Biochemist: The target is a cupin domain-containing protein from Enterobacterales.

Target sequence: MIKAFSKEIAKALVDPLVGIGIAELAKGKALNSFGTRIAAGKKVGCHAHFHGEEWYIILAGRGRMYLGDVENQKLVNFRNHNVKQGDIFCIPPGTAHQLQAESQLDLIFLCPNSHLETDRILFPDMC

Starting binder: NKMTQEELKAVLAEIYAKGGKLKTVEDLNRLQRESIEEVRGDENFHVPKMLIQHAVDALIQSL

The two are predicted to dock like this:
């Protein structure tokens, strides 16, 4: 089935404390796709996955992606990147990440089912 | 078998109430895992699970 980001994200429930809307888009056997809209200044919590990859496609706006590698249950090798409309990138397993919106940020991300279940481990904020 | 908005709001309110008492990242990781496990069902529950994840993310920011 074909899904339109603009239509689906307009329907998304947004918790005011969080400021993030989530829309389910296309679904496959190995990967699911989700639309995300992050209000300016809001951020996703810092977290890592240990199986599978997570792919990000930035549709509109700008933000900053914070990264750290998990070693012995701690974060090392900190770095960060500006992300903006048109950017695509992959977060490998074992890399903790935290996305902060600088403007309203629209994106699609793809992940396996496990990232929505038990394979999501929280770490202290990097930003 | 879909979670209604009222049910979801109740789940989120419980997460915020329980999590406000928690002091460590480890406890909040447990809260996340347990809250996701309580959401039953199939692929139709992915968005509710993500909303729960983001609620716990907000609690981490309060530590």
């Amino acid at each position: 089935m074909i899904k339109a980001f603009s239509k689906e994200i307009a329907k998304a429930l947004v918790d005011p404390l969080v400021g993030i809307g989530i829309a389910e888009l296309a679904k496959g056997k190995a990967l699911n796709s989700f639309g995300t809209r992050i209000a300016a200044g809001k951020k996703v919590g810092c977290h890592a996955h240990f199986h599978g990859e997570e792919w990000y496609i930035i549709l509109a706006g700008r933000g900053r992606m914070y990264l750290g590698d998990v070693e012995n249950q701690k974060l090392v090798n900190f770095r960060n990147h500006n992300v903006k409309q048109g950017d695509i990138f992959c977060i490998p397993p074992g890399t903790a990440h935290q996305l902060q919106a600088e403007s309203q940020l629209d994106l699609i991300f793809l992940c396996p089912n496990s990232h929505l279940e038990t394979d999501r481990i929280l770490f202290p904020d990097m930003c | 078998n879909k979670m209604t908005q009222e049910e979801l709001k109740a789940v989120l309110a419980e997460i915020y109430a329980k999590g406000g008492k928690l002091k460590t990242v480890e406890d909040l990781n447990r809260l996340q895992r347990e809250s996701i496990e309580e959401v039953r069902g199939d692929e139709n529950f992915h968005v509710p699970k993500m909303l729960i994840q983001h609620a716990v993310d907000a609690l981490i920011q309060s530590l």

Structural biologist: All structures and binding outcomes here are predictions, not measurements.

Biochemist: What does N29T + K49N do to the binder?

Structural biologist: N29 in helix 2 hydrogen-bonds to the backbone of target L122, and K49 in helix 3 forms a salt bridge with target E117. Predicted affinity is far lower. No reliable binding position emerges, and neither replacement can be blamed alone.

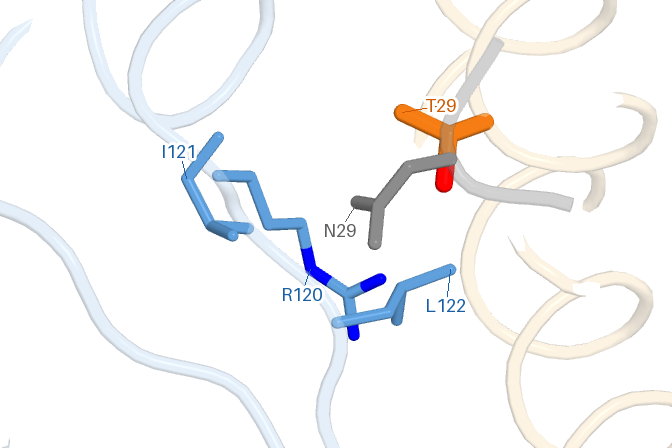
N29T overlaid on the working design near target R120 and L122, with the old side chain gray, the new orange and target residues blue. Each close-up shows one of several predicted models, with close polar atoms joined by dashes; the text counts only contacts that most of the models share.

Biochemist: And Q32E + Q61N?

Structural biologist: Q32 in helix 2 hydrogen-bonds to target R120, while Q61 in helix 3 rests against target K43. The pair has much lower predicted affinity, and its placement is too uncertain to explain why.

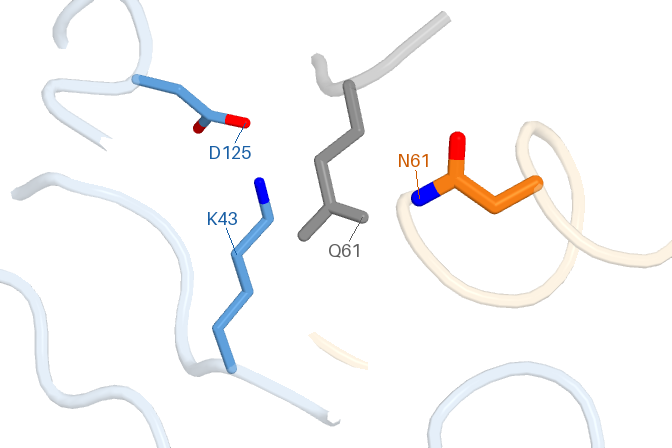
Q61N overlaid near target K43 and D125.

Biochemist: What about K49I + D57E?

Structural biologist: K49 pairs with target E117; D57 in helix 3 pairs with target R120 and bonds to the target's G45 backbone. Predicted affinity is lower. E57 keeps both links, but I49 touches target L116 instead. Binder Q32 and H46 also lose hydrogen bonds, which may contribute.

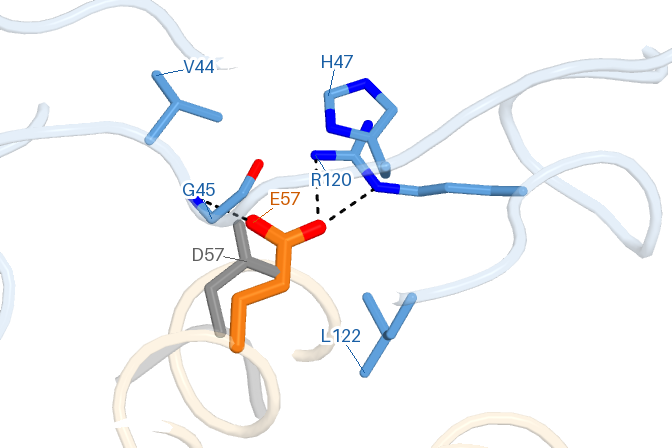
D57E beside target G45, R120 and L122.

Biochemist: How does L8R + Q53W fare?

Structural biologist: L8 in helix 1 touches target L13, and Q53 in helix 3 bonds to the backbone of target H115. Predicted affinity ends up far lower. R8 keeps its partner, and W53 lies against target H115, L116 and R120 without that bond. Either charge beside a leucine or added bulk could be responsible.

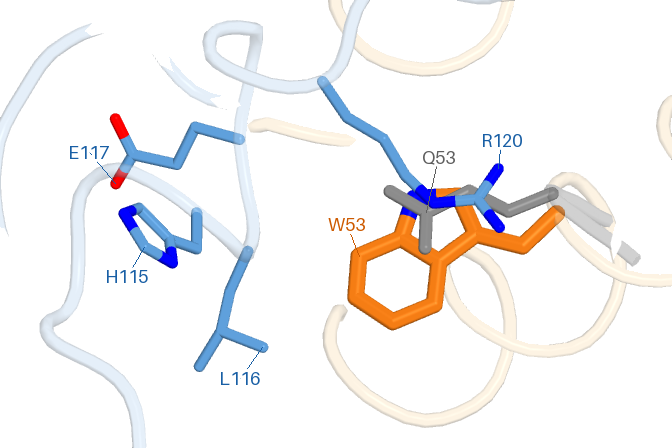
Q53W beside target H115, L116 and R120.

Biochemist: And H54E?

Structural biologist: H54 in helix 3 sits against target V18, I20 and I22. This variant has lower predicted affinity. The neighbors stay the same, suggesting that this hydrophobic patch disfavors a charge.

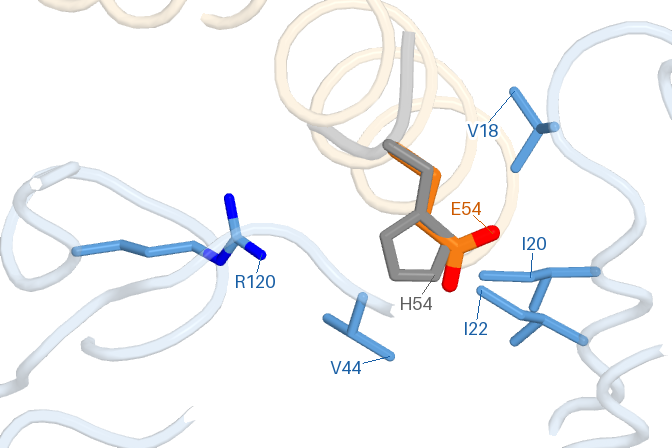
H54E among target V18, I20 and I22.

Biochemist: What happens with N29D?

Structural biologist: It replaces the amide bonded to target L122, and predicted affinity is much lower. The contacts are uncertain, but negative charge may suit this region poorly, given the target's acidic E117 and D125.

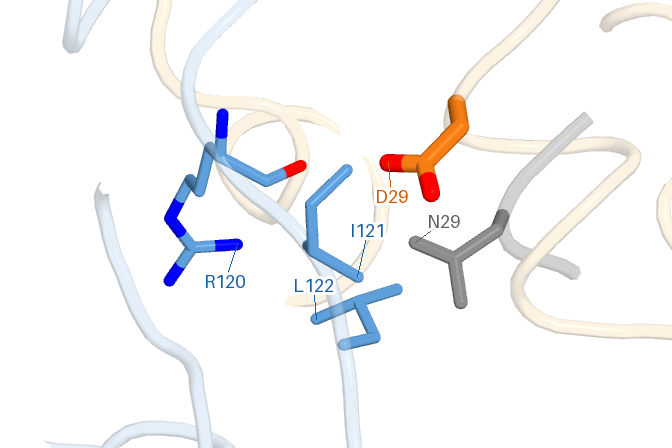
N29D overlaid near target R120, I121 and L122.

Biochemist: And L28V + E43P?

Structural biologist: L28 in helix 2 grazes target L122; loop residue E43 holds target K27 through a salt bridge and a backbone hydrogen bond. Predicted affinity is far lower. V28 still grazes its partner, P43 makes no lasting contact, and the binder shifts. Losing the charge pair or stiffening the loop could contribute.

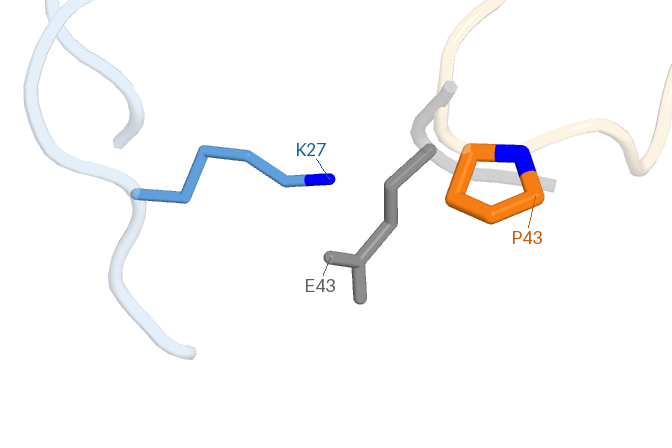
E43P near target K27.

Biochemist: What does Q61N do alone?

Structural biologist: Q61 touches target K43, and shortening it leaves predicted affinity about the same. N61 keeps that contact, so the earlier loss with Q32E probably reflects Q32E or the combination. The working design retains Q61.

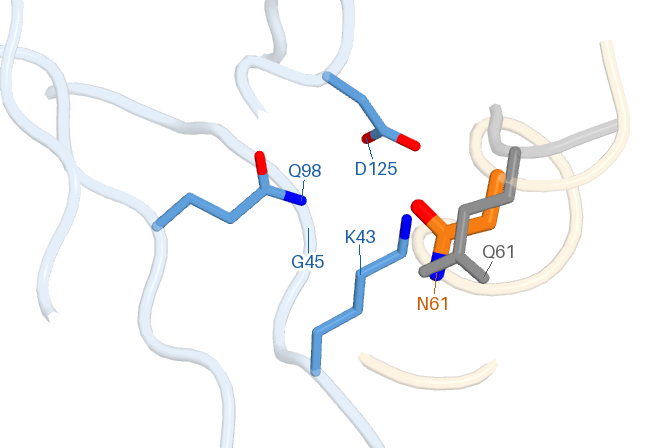
Q61N beside target K43 and D125.

Biochemist: How about L12Y + A55P?

Structural biologist: L12 in helix 1 brushes target D15, and A55 in helix 3 brushes target V18. Predicted affinity is much lower, with no dependable binding arrangement. Proline may disrupt the helix, though tyrosine's effect cannot be separated.

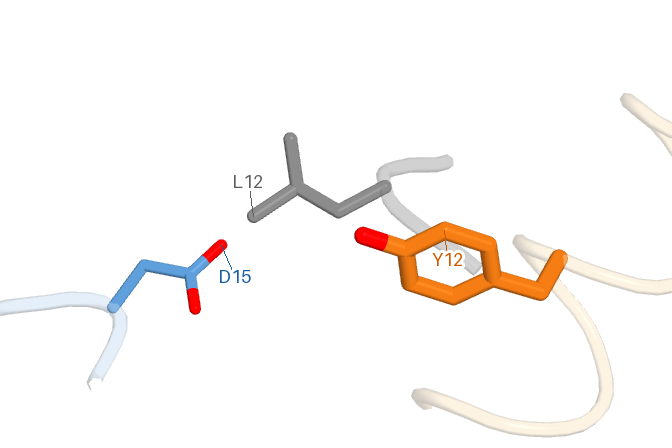
L12Y overlaid near target D15.

Biochemist: And K49H?

Structural biologist: This replaces the lysine paired with target E117. Predicted affinity is essentially unchanged. H49 bonds to the backbone of target L116, so the salt bridge seems replaceable. The working design keeps K49.

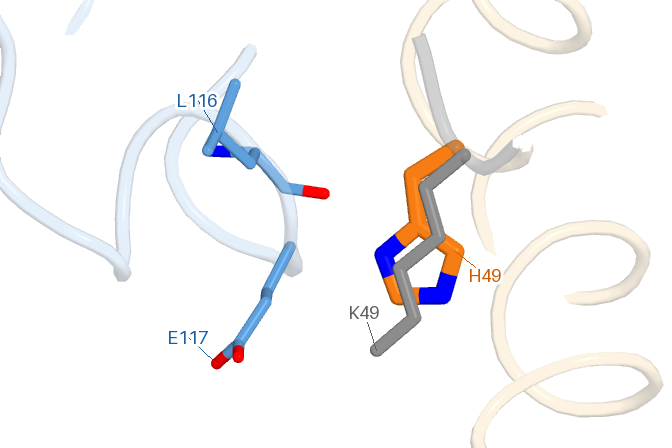
K49H beside target L116 and E117.

Biochemist: What about D57I?

Structural biologist: D57 links to target R120 and G45. With isoleucine, predicted affinity is far lower. The binder cannot be placed reliably, plausibly because a hydrocarbon side chain can make neither polar link.

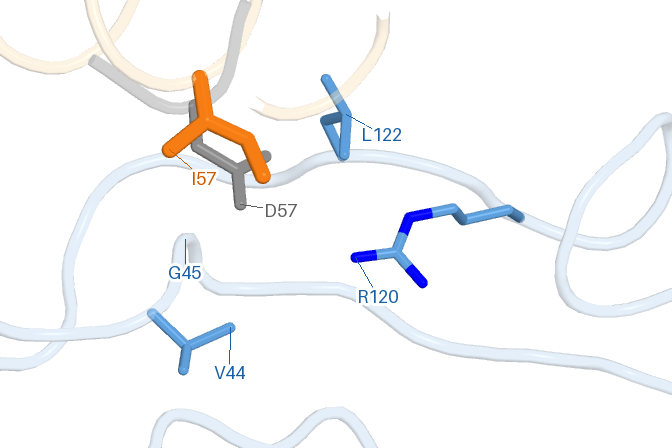
D57I near target G45, R120 and L122.

Biochemist: And E43H?

Structural biologist: E43 is the loop's partner for target K27. Predicted affinity comes out much lower, and the geometry is uncertain. Histidine, like proline, removes the negative charge, suggesting that it matters in this design.

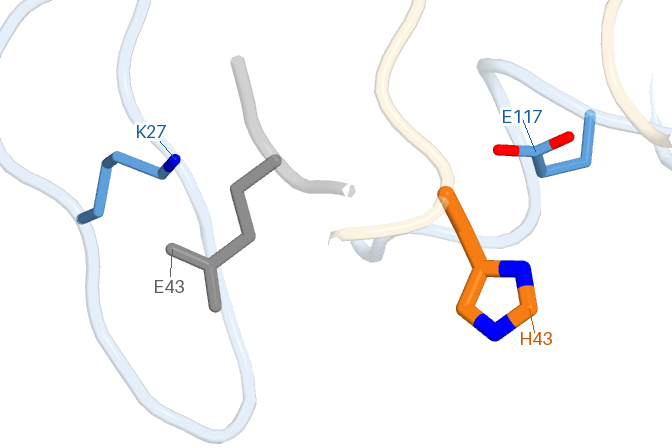
E43H overlaid near target K27 and E117.

Biochemist: What does N29K + H46S do?

Structural biologist: N29 bonds to target L122; H46 in helix 3 bonds to target E24 and touches target F34 and L116. Predicted affinity is higher, and this becomes the working design. K29 has no persistent contact, S46 still touches target F34, and binder Q32 loses its bonds to target R120. Binder N44 and Q5 gain hydrogen bonds to the target's E24 and K11 backbone, respectively. The smaller serine may let the binder settle differently, but neither replacement is isolated.

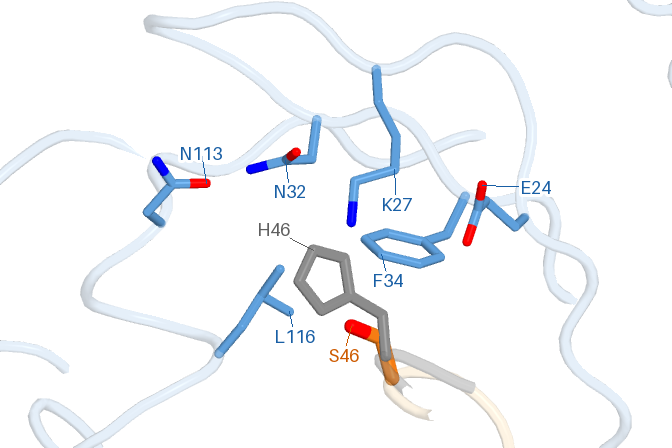
H46S beside target E24, F34 and L116.

Biochemist: And L51Q?

Structural biologist: L51 in helix 3 lies against target I22. The variant's predicted affinity is far lower, with no trustworthy placement. A polar amide probably fits this greasy surface badly.

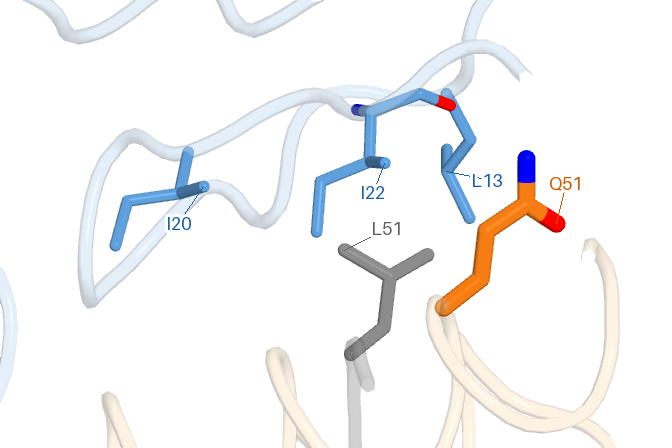
L51Q overlaid near target L13, I20 and I22.

Biochemist: How does M50L fare?

Structural biologist: M50 in helix 3 nestles among target I22, F34, F109 and L116. Predicted affinity is lower. Leucine reaches the same residues, although binder N44 loses its bond to target E24. Flexible, unbranched methionine may fit the pocket better.

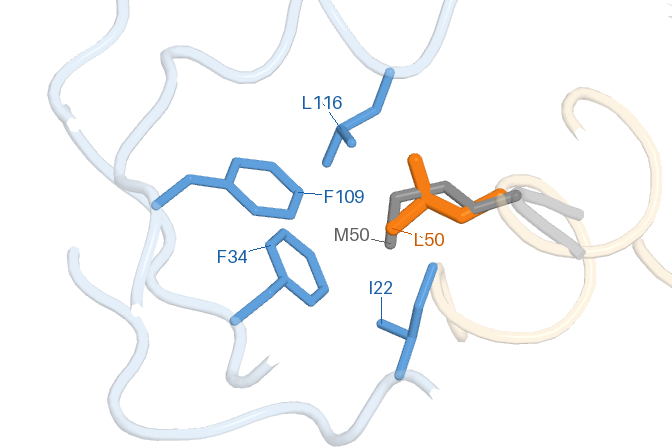
M50L among target I22, F34, F109 and L116.

Biochemist: What about K23H + Q61N?

Structural biologist: Loop residue K23 has no regular target partner, while Q61 now bonds to the target's D125 and F123 backbone. Predicted affinity is much lower, and the complex is uncertain. Q61N was tolerated earlier, but glutamine's reach may matter now, or K23H may be responsible.

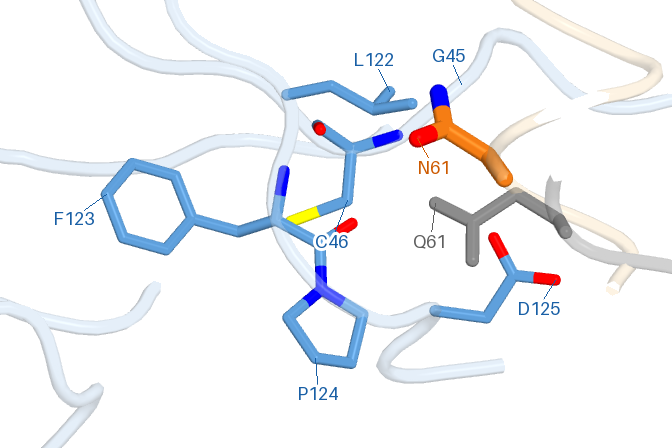
Q61N overlaid near target F123 and D125.

Biochemist: And P48V?

Structural biologist: P48 in helix 3 makes no sustained target contact. Valine gives higher predicted affinity and joins the working design. V48 only skims target L13, but binder V47 and L51 now meet that leucine as binder Q5 and K9 leave it. Q5 switches its bond from the backbone of target K11 to that of target V14. Removing proline may steady the helix and improve its neighbors' packing.

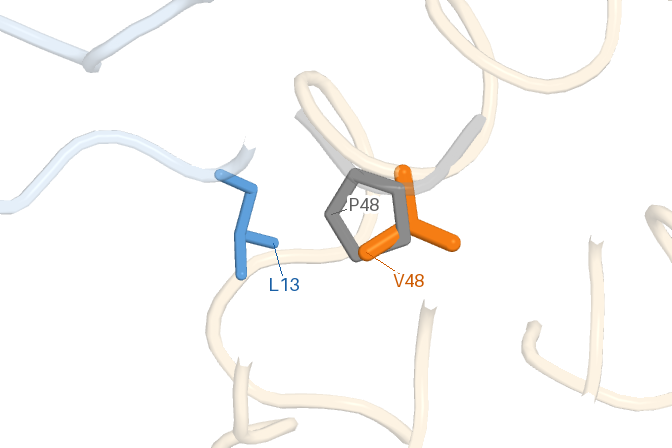
P48V near target L13.

Biochemist: What happens with L12M + M50A?

Structural biologist: L12 touches target D15, and M50 fills the hydrophobic pocket. Together they give lower predicted affinity. M12 keeps its contact, whereas A50 scarcely reaches target I22. An emptied pocket is a likely cause, though L12M may contribute.

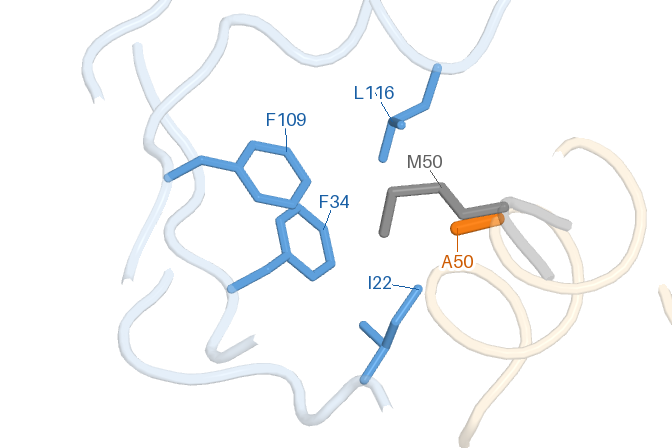
M50A among target I22, F34, F109 and L116.

Biochemist: And G20A + K29A?

Structural biologist: Neither G20 in helix 1 nor K29 consistently touches the target. Predicted affinity hardly moves. The alanines make no firm contacts either, which may explain the tolerance, and they are not carried forward.

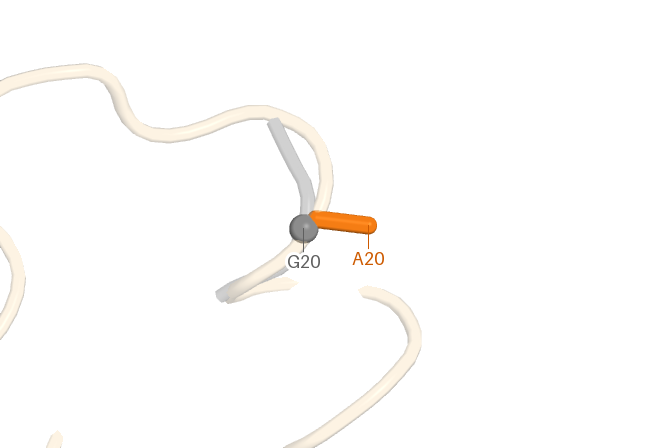
G20A, with no target residue close enough to draw.

Biochemist: Which design is best overall?

Structural biologist: The one carrying N29K + H46S + P48V, with a confidently modelled interface and far higher predicted affinity than the start: NKMTQEELKAVLAEIYAKGGKLKTVEDLKRLQRESIEEVRGDENFSVVKMLIQHAVDALIQSL

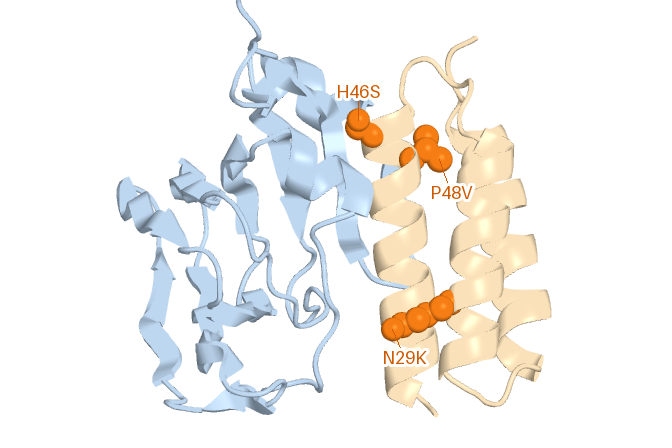
The final complex, with the target pale blue, the binder pale orange and changed side chains as orange spheres.

Biochemist: What does this target want from a binder?

Structural biologist: The predictions favor a hydrophobic face on helix 3. Binder V47 and L51 cover target L13 and I22, H54 meets target I20, and M50 fills the pocket lined by target I22, F34, F109 and L116, where methionine does better than leucine. Small serine at 46 appears suitable, at least alongside K29, and valine is preferred to proline at 48.

Around that face, they favor acidic D57 opposite target R120, hydrophobic I60 against target L122, and hydrogen bonds from Q61 to target D125 and from K49 to the backbone of target L116 and E117. Helix 1 adds L8 against target L13, with Q5 and Y16 bonding to target V14 and D15, respectively.

They argue against a polar side chain at binder position 51, negative charge at 29 or 54, a hydrophobic residue at 57, and probably proline within helix 3. Keeping E43 is also prudent: it appears important in the starting design, although it is not among the final contacts.